# Shaping a minibinder against phage lysozyme

The target was phage lysozyme: MGNYDAAALKAELTRDEGRRSRIYVDTVGKVSGGIGRNLTDKGFRDNEIDLMYQNDIAETEAWLDRNLPWWRSLDPVRQRVMMNMAFNMQGKLLTFVNTLAAIKRGDYAAAADGMLASKWASQVGARATRLASMMRSGA

The starting minibinder was: MARRDRLRMPERDYRRLRRLLVDRGDIDAAYRALNRFLRRQGFDNDDYAVEFEPDNEIELRRVR

In silico complex, binder last:
């Protein structure tokens, strides 16, 4: 049995600390967010990380379903490649016209070549090499 | 090694291509439109990875 009203406390702390969906720097230089969470010192707990991941995955799946719905027809390995790339680059994935067309046709060698030739590949390095290998071989 | 070229697309062609990709998600139509444009410019589309850039530009990176 608690000695204080939890709902009242939440209202009071939300008022006093704010409710921030974006990070900010407080008066002593700490990165903070949420309802007064000092992220510099406290960071995120595992369950918070898992919830953020679940939300980000759902958003990525919804985006692929809307923009590249044929991704669901790919084998499971190449579905993970699509998800990984979309998670990383979101709307920029649509600029890969030739690569995406190759994936849709099942020309996975051409798709992997396009992935490796991209500006994205130069930016993410080994990540692109691994994903292109998965695209090429399906393993 | 990948090689790069840049082409400026007429604004009308660029906007149409962007609508096909972004608003419709019609990759087949976008691919055909891009293929026609590049062939008129003397490029074999199948030799390149193509990326969209600001100011109506596209970047071509050889895939060989």
């Amino acid at each position: 049995m608690g000695n204080y009203d939890a709902a009242a406390l939440k209202a009071e702390l939300t008022r006093d600390e704010g409710r921030r969906s974006r990070i900010y720097v407080d008066t002593v230089g700490k990165v903070s967010g949420g309802i007064g969470r000092n992220l510099t010192d406290k960071g995120f707990r595992d369950n918070e990380i898992d919830l953020m991941y679940q939300n980000d995955i759902a958003e990525t799946e919804a985006w692929l379903d809307r923009n590249l719905p044929w991704w669901r027809s790919l084998d499971p390995v190449r579905q993970r490649v699509m998800m990984n790339m979309a998670f990383n680059m979101q709307g920029k994935l649509l600029t890969f016209v030739n690569t995406l067309a190759a994936i849709k046709r099942g020309d996975y060698a051409a798709a992997a070549d396009g992935m490796l030739a991209s500006k994205w590949a130069s930016q993410v390095g080994a990540r692109a090499t691994r994903l292109a290998s998965m695209m090429r071989s399906g393993a | 090694m990948a090689r790069r070229d840049r082409l400026r697309m007429p604004e009308r062609d660029y906007r149409r291509l962007r609508r096909l990709l972004v608003d419709r998600g019609d990759i087949d139509a976008a691919y055909r439109a891009l293929n026609r444009f590049l062939r008129r410019q003397g490029f074999d589309n199948d030799d390149y990875a193509v990326e969209f850039e600001p100011d109506n530009e596209i970047e071509l990176r050889r895939v060989r």

All structures and effects on binding described here came from computational prediction, not laboratory measurement.

## The strand edge and the two helices

The first mutant carried E59K in strand 3 of the binder, where the glutamate formed a salt bridge with the target's K119. With this replacement, the complex was predicted to be less stable than that of the parent, meaning the best design so far. The mutant could not be placed reliably on the target, but putting a positive charge beside K119 probably turned attraction into repulsion.

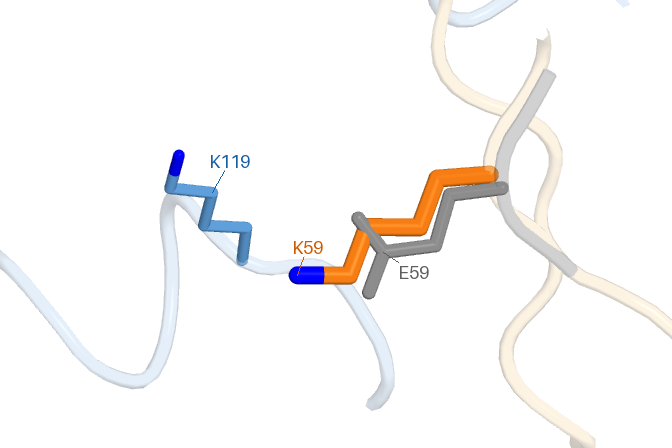
E59K beside target K119, with the old side chain gray, the new one orange and the target blue. Dashes in these pictures mark polar contacts in a single prediction; the discussion ignores those that don't recur across predictions.

I27N changed a helix 2 isoleucine that rested against the target's V97, L100 and A101. The prediction flagged a possible loss of affinity, and the parent stayed. No dependable binding arrangement emerged. An amide on this nonpolar patch would probably give up hydrogen bonds to water and find few new partners.

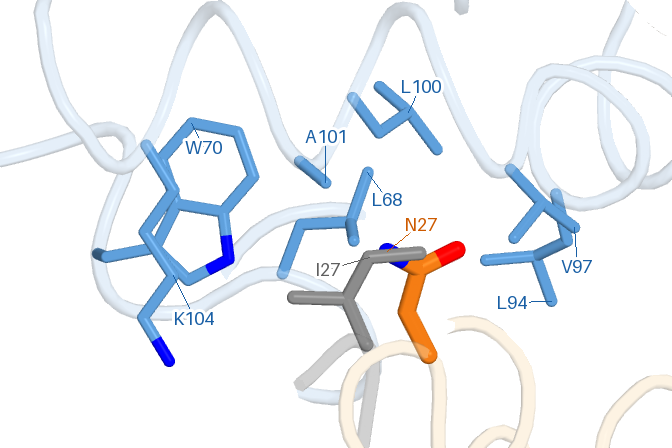
I27N with target V97, L100, A101 and their neighbors.

L21A shortened a helix 1 leucine that lay against the target's V97. Swapped into the parent, it was predicted to boost binding greatly, and this mutant became the new parent. The alanine only grazed target L94 and V97, while the binder's A30 now met V97. Binder E51 lost contact with target S118, and binder E59 lost its salt bridge. The leucine may have crowded the interface, so that trimming it let helix 2 settle closer.

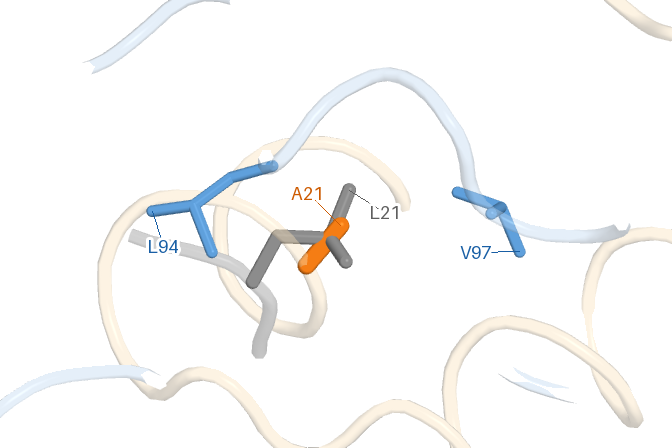
L21A beside target L94 and V97.

A21L+L34V+F52Y restored that leucine in place of the lightly touching alanine and changed two more residues: L34 in helix 2, which contacted target V97, and F52 in strand 2, which covered target T95 and V97. Binding was expected to fall sharply relative to the parent, so the set was dropped. The mutant's placement was uncertain. Renewed crowding at position 21 was plausible, although the effects of the three replacements could not be separated.

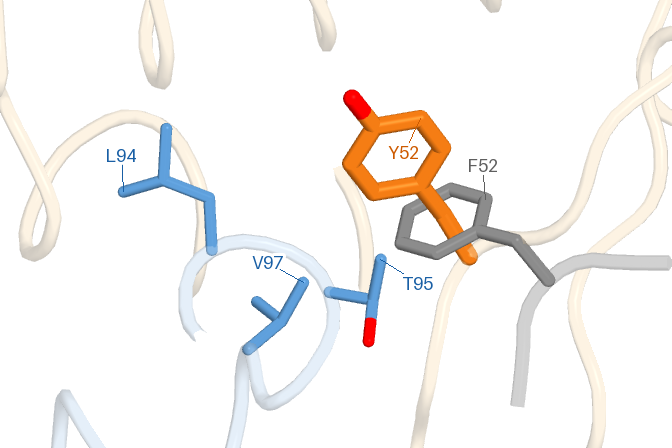
F52Y, from the triple mutant, with target L94, T95 and V97.

## Around the target's N98 and A117

N45R altered a binder loop asparagine that hydrogen-bonded to target N98, through both backbone and side chain. If the binder acquired it, the complex was predicted to be far less stable, and the asparagine stayed. The new contacts could not be modelled with confidence. Arginine was probably too long to reproduce the close pairing of two amides, and its side chain cannot accept a hydrogen bond.

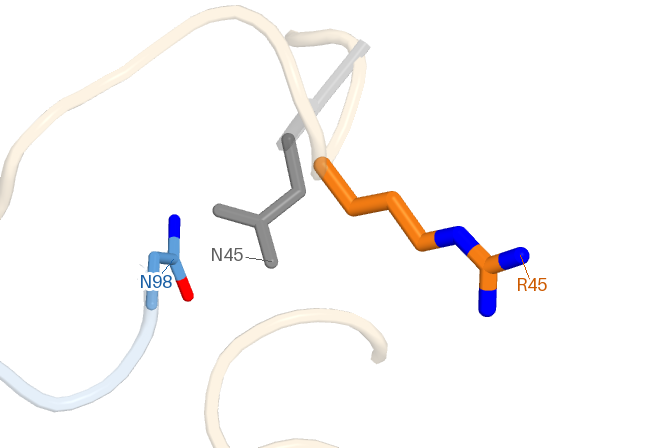
N45R beside target N98.

A49R replaced a strand 2 alanine that just brushed the target's G114 and A117. It was flagged for a large predicted loss of affinity and was set aside. With no trustworthy structure for the complex, the cause remained uncertain, but a long, charged side chain may have been hard to accommodate here.

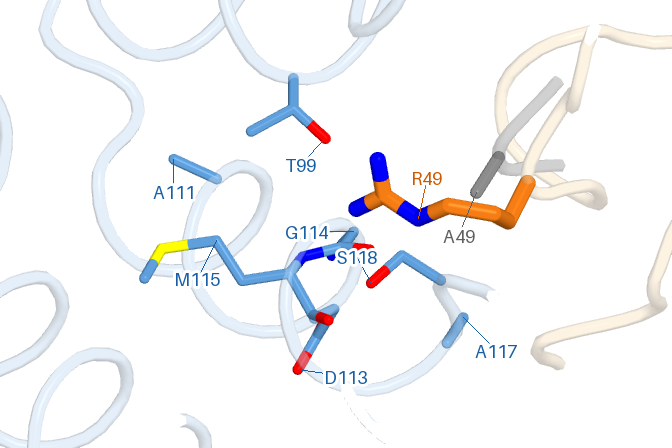
A49R laid onto the parent's pose, near target T99, G114, A117 and S118.

A49H changed the same alanine, with its faint contacts to target G114 and A117. In the parent's background, histidine strengthened predicted binding, and it was carried forward. Its ring lay against target F96, A117 and S118, while the binder's R61 left S118. A compact, flat and largely uncharged ring apparently filled space that alanine left empty. Taken with the arginine result, this suggested that shape and charge mattered more here than added bulk.

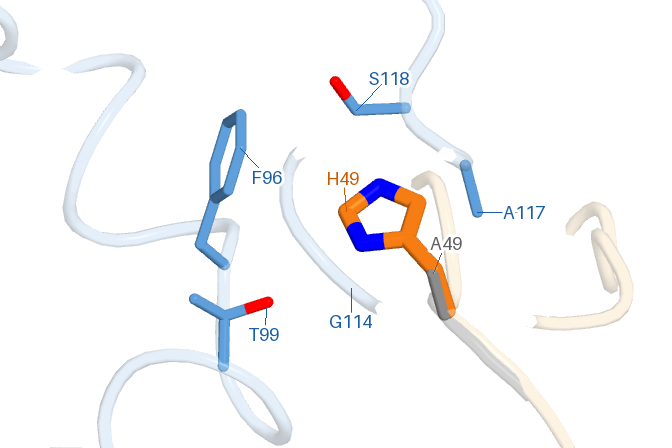
A49H with target F96, T99, G114, A117 and S118.

Y31A removed a helix 2 ring that lay over the target's N98 and A101. This mutant was expected to bind much more weakly than the parent, so the tyrosine was retained. Alanine scarcely reached target V97, N98 and A101. The binder's N35 gained a hydrogen bond to N98 as N45 lost one, and binder R61 returned to target S118. The ring probably supplied broad contact and helped hold N98 toward the loop, roles that the new contacts did not make up for.

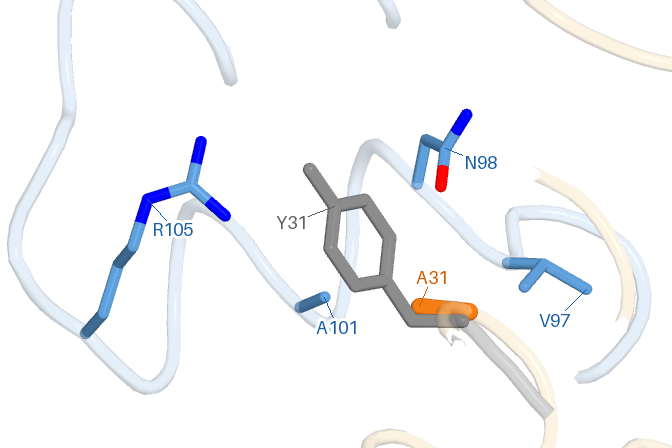
Y31A with target V97, N98, A101 and R105.

## The surface from the target's T95 to A101

D5L+V22I+I27V combined three replacements. In the parent, D5 in strand 1 had no lasting target contact, V22 in helix 1 skimmed target L94 and T95, and I27 sat against target L68, L100 and A101. With all three in place, the complex was predicted to be more stable, and this mutant became the parent. L5 still made no steady contact, I22 rested on target T95, and V27 met target W70, L100 and A101. Lengthening one branched side chain while shortening another may have evened out the fit of the helices, but no single replacement could be credited.

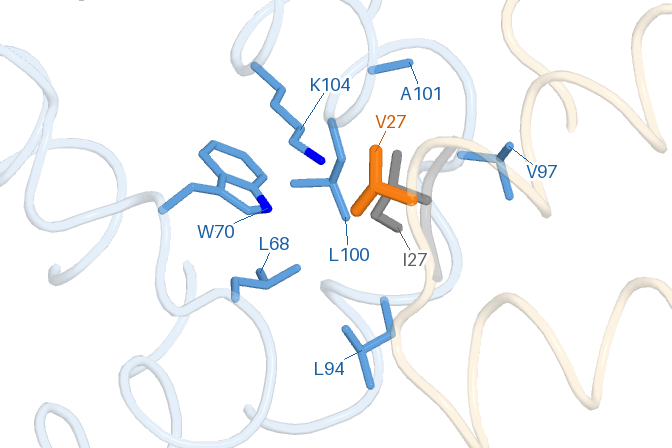
I27V with target L68, W70, L100, A101 and their neighbors.

F52Y was next tried alone, adding a hydroxyl to the ring that covered target T95 and V97. The prediction pointed to a loss of affinity, and phenylalanine stayed. Tyrosine kept the same partners, although the binder's R61 no longer leaned on target A117. These contacts did not clearly explain the result. One possibility was that the hydroxyl lost access to water without gaining a hydrogen bond to the target.

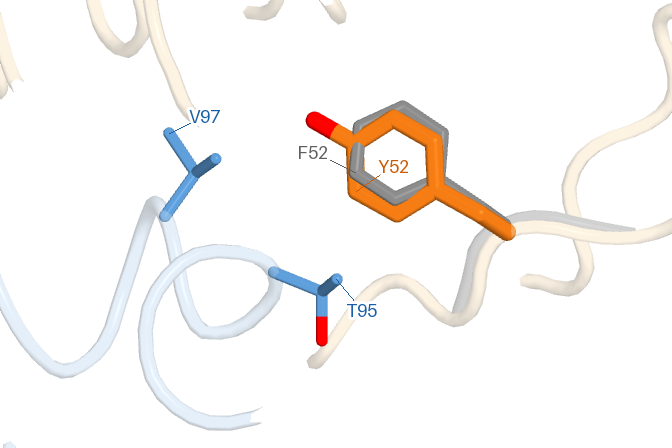
F52Y beside target T95 and V97.

V27P replaced the helix 2 valine that touched target W70, L100 and A101. Introduced into the parent, proline impaired predicted binding and was not kept. It touched the same three residues, so the contacts offered no explanation. Proline restricts the backbone and lacks an amide hydrogen, which may have subtly changed how the helix presented its side chains.

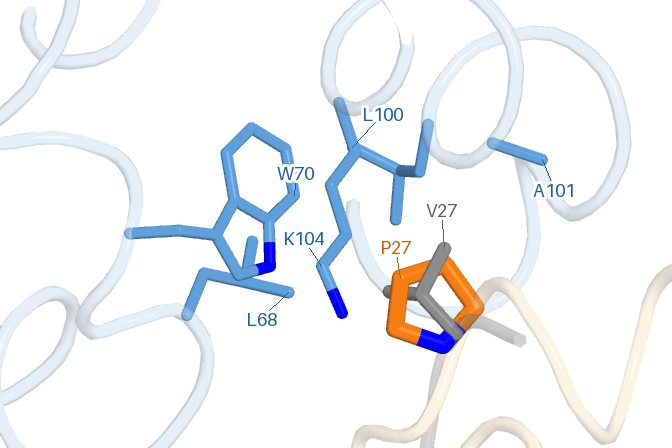
V27P with target L68, W70, L100, A101 and K104.

## Across the helices and the sheet

In I22M+Y48H+E59Y, the original isoleucine contacted target T95, the strand 2 tyrosine made a backbone hydrogen bond to target N98, and the glutamate by now only grazed target K119. Binding was expected to drop far below the parent's, and none of the three was kept. M22 reached target L94 as well as T95, H48 preserved the backbone bond, and Y59 lay against K119, which the binder's R61 no longer pressed on. The new tyrosine may have displaced R61, or flexible methionine may have fitted less firmly than isoleucine. Whatever the cause, new contacts did not guarantee a better prediction.

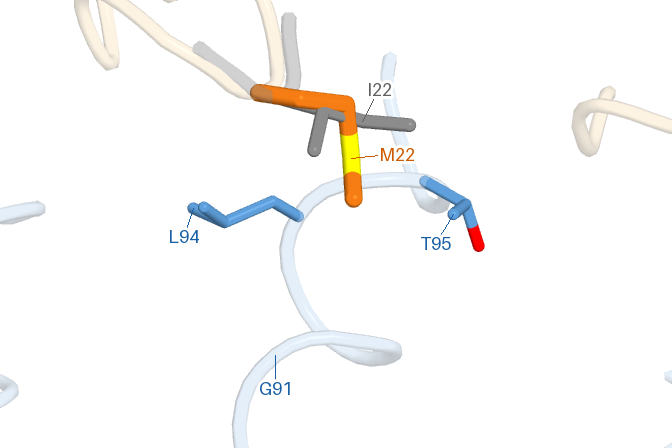
I22M with target G91, L94 and T95.

N45D+E51V+F52M changed the loop asparagine bonded to target N98, a strand 2 glutamate that touched target K119 and hydrogen-bonded to its backbone, and the phenylalanine over target T95 and V97. Given these replacements, the modelled complex was far less stable, and the parent stood. D45 and V51 lost the hydrogen bonds, merely brushing target N98 and T95 respectively, while M52 kept the ring's partners.

Elsewhere, binder I22 shifted from target T95 to L94, and binder H49 gained a hydrogen bond to target T99 and contact with G114. The binder's D28 and A30 lost their packing against target K104 and V97, respectively. The missing polar anchors were a likely cause, though no replacement was tested alone.

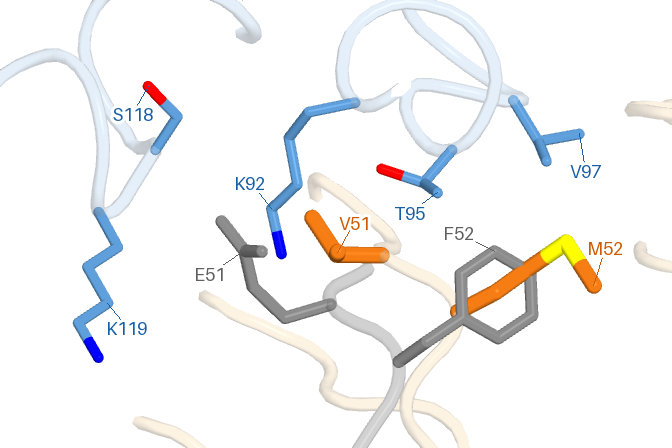
F52M and E51V with target K92, T95, V97, S118 and K119.

A21I+V50T+R61I involved two lightly engaged residues, A21 near target L94 and V97, and V50 in strand 2 near target T95 and N98. The third, R61 in strand 3, hydrogen-bonded to the backbone of target A117 and lay against both A117 and K119, despite sharing the lysine's charge. The set was flagged for a large predicted affinity loss and discarded. I21 pressed on L94 and V97, T50 remained peripheral, I61 kept only its packing with A117, and binder I22 left T95. Crowding at position 21 and the lost arginine hydrogen bond could each have contributed.

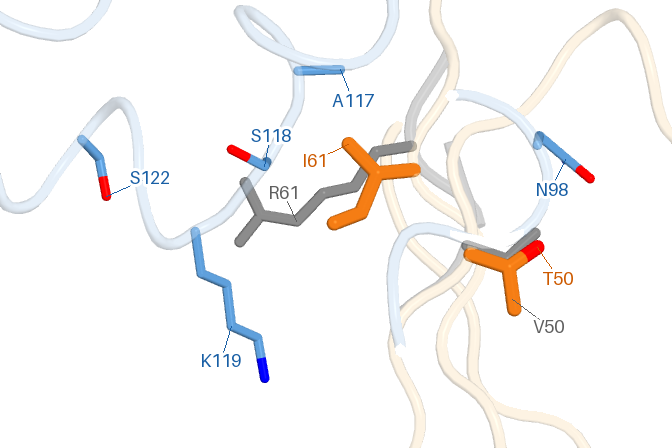
R61I and V50T with target N98, A117, S118, K119 and S122.

L34V+E59M+R62Y altered the leucine on target V97 and two strand 3 residues that lightly touched target K119 and A117, respectively. Placed in the parent, the combination greatly weakened computed binding and was not adopted. V34 still met V97, M59 had no steady partner, and Y62 hardly reached A117. Binder I22 again moved from target T95 to L94, and binder H49 again engaged target T99 and G114. Binder D28 stopped packing against target K104, and binder E53 lost its salt bridge to target K119. Such scattered changes suggested that the whole binder had shifted, perhaps because valine is shorter than leucine and less suited to a helix, although its effect was not isolated.

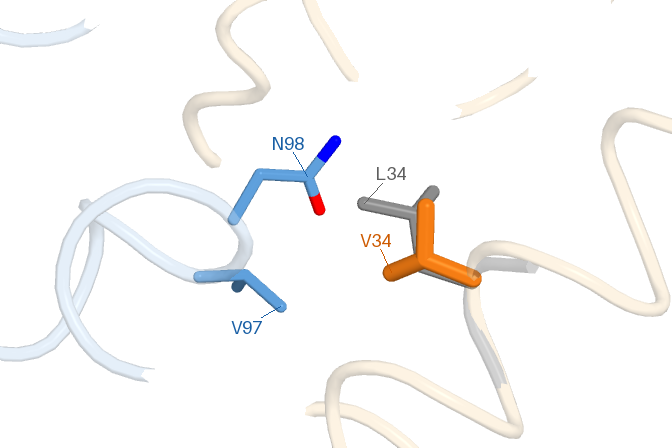
L34V beside target V97 and N98.

A21K put a long, charged side chain in place of the helix 1 alanine that skimmed target L94 and V97. Binding was expected to decrease relative to the parent, and alanine stayed. The lysine lay against target T95 and V97, while the binder's I22 and R61 lost their packing on target T95 and A117, respectively. As with leucine and isoleucine, a larger residue here seemed to gain its own contacts at the expense of others.

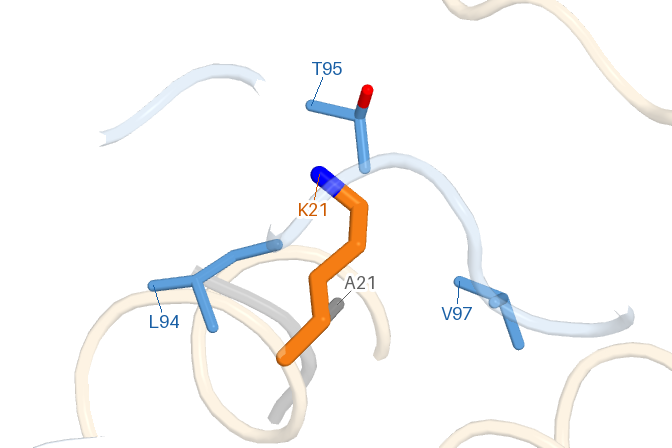
A21K with target L94, T95 and V97.

## The whole interface

The best design carried D5L+L21A+V22I+I27V+A49H and was predicted to bind far better than the start, with a confidently modelled interface. Its sequence was: MARRLRLRMPERDYRRLRRLAIDRGDVDAAYRALNRFLRRQGFDNDDYHVEFEPDNEIELRRVR

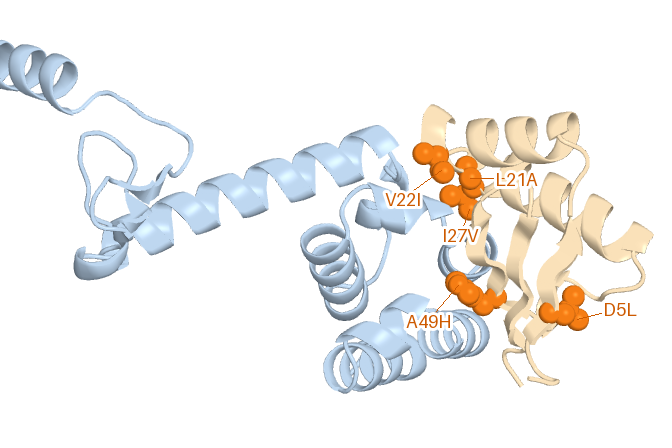
The final complex, with the target pale blue, the binder pale orange and the side chains that differ from the start as orange spheres.

The predictions favored a closely fitted nonpolar face against the target's T95, V97, L100 and A101. On the binder, that meant a small residue at 21, branched aliphatic side chains at 22 and 27, A30 and L34 against V97, tyrosine at 31 and phenylalanine at 52. Target N98 was held by hydrogen bonds from binder N45 and Y48, and a compact histidine ring at 49 suited the space beside target F96, A117 and S118. Along the edges, the favored design kept E51, E53 and R61 around target K119, D28 paired with target K104, and V63 against target D113.

The predictions disfavored bulk at binder position 21, asparagine or proline at 27, loss of the ring at 31, arginine at 45 or 49, a hydroxyl on the ring at 52 and lysine at 59. Giving up the hydrogen bonds of E51 or R61 also looked unfavorable, though that evidence came only from combined replacements.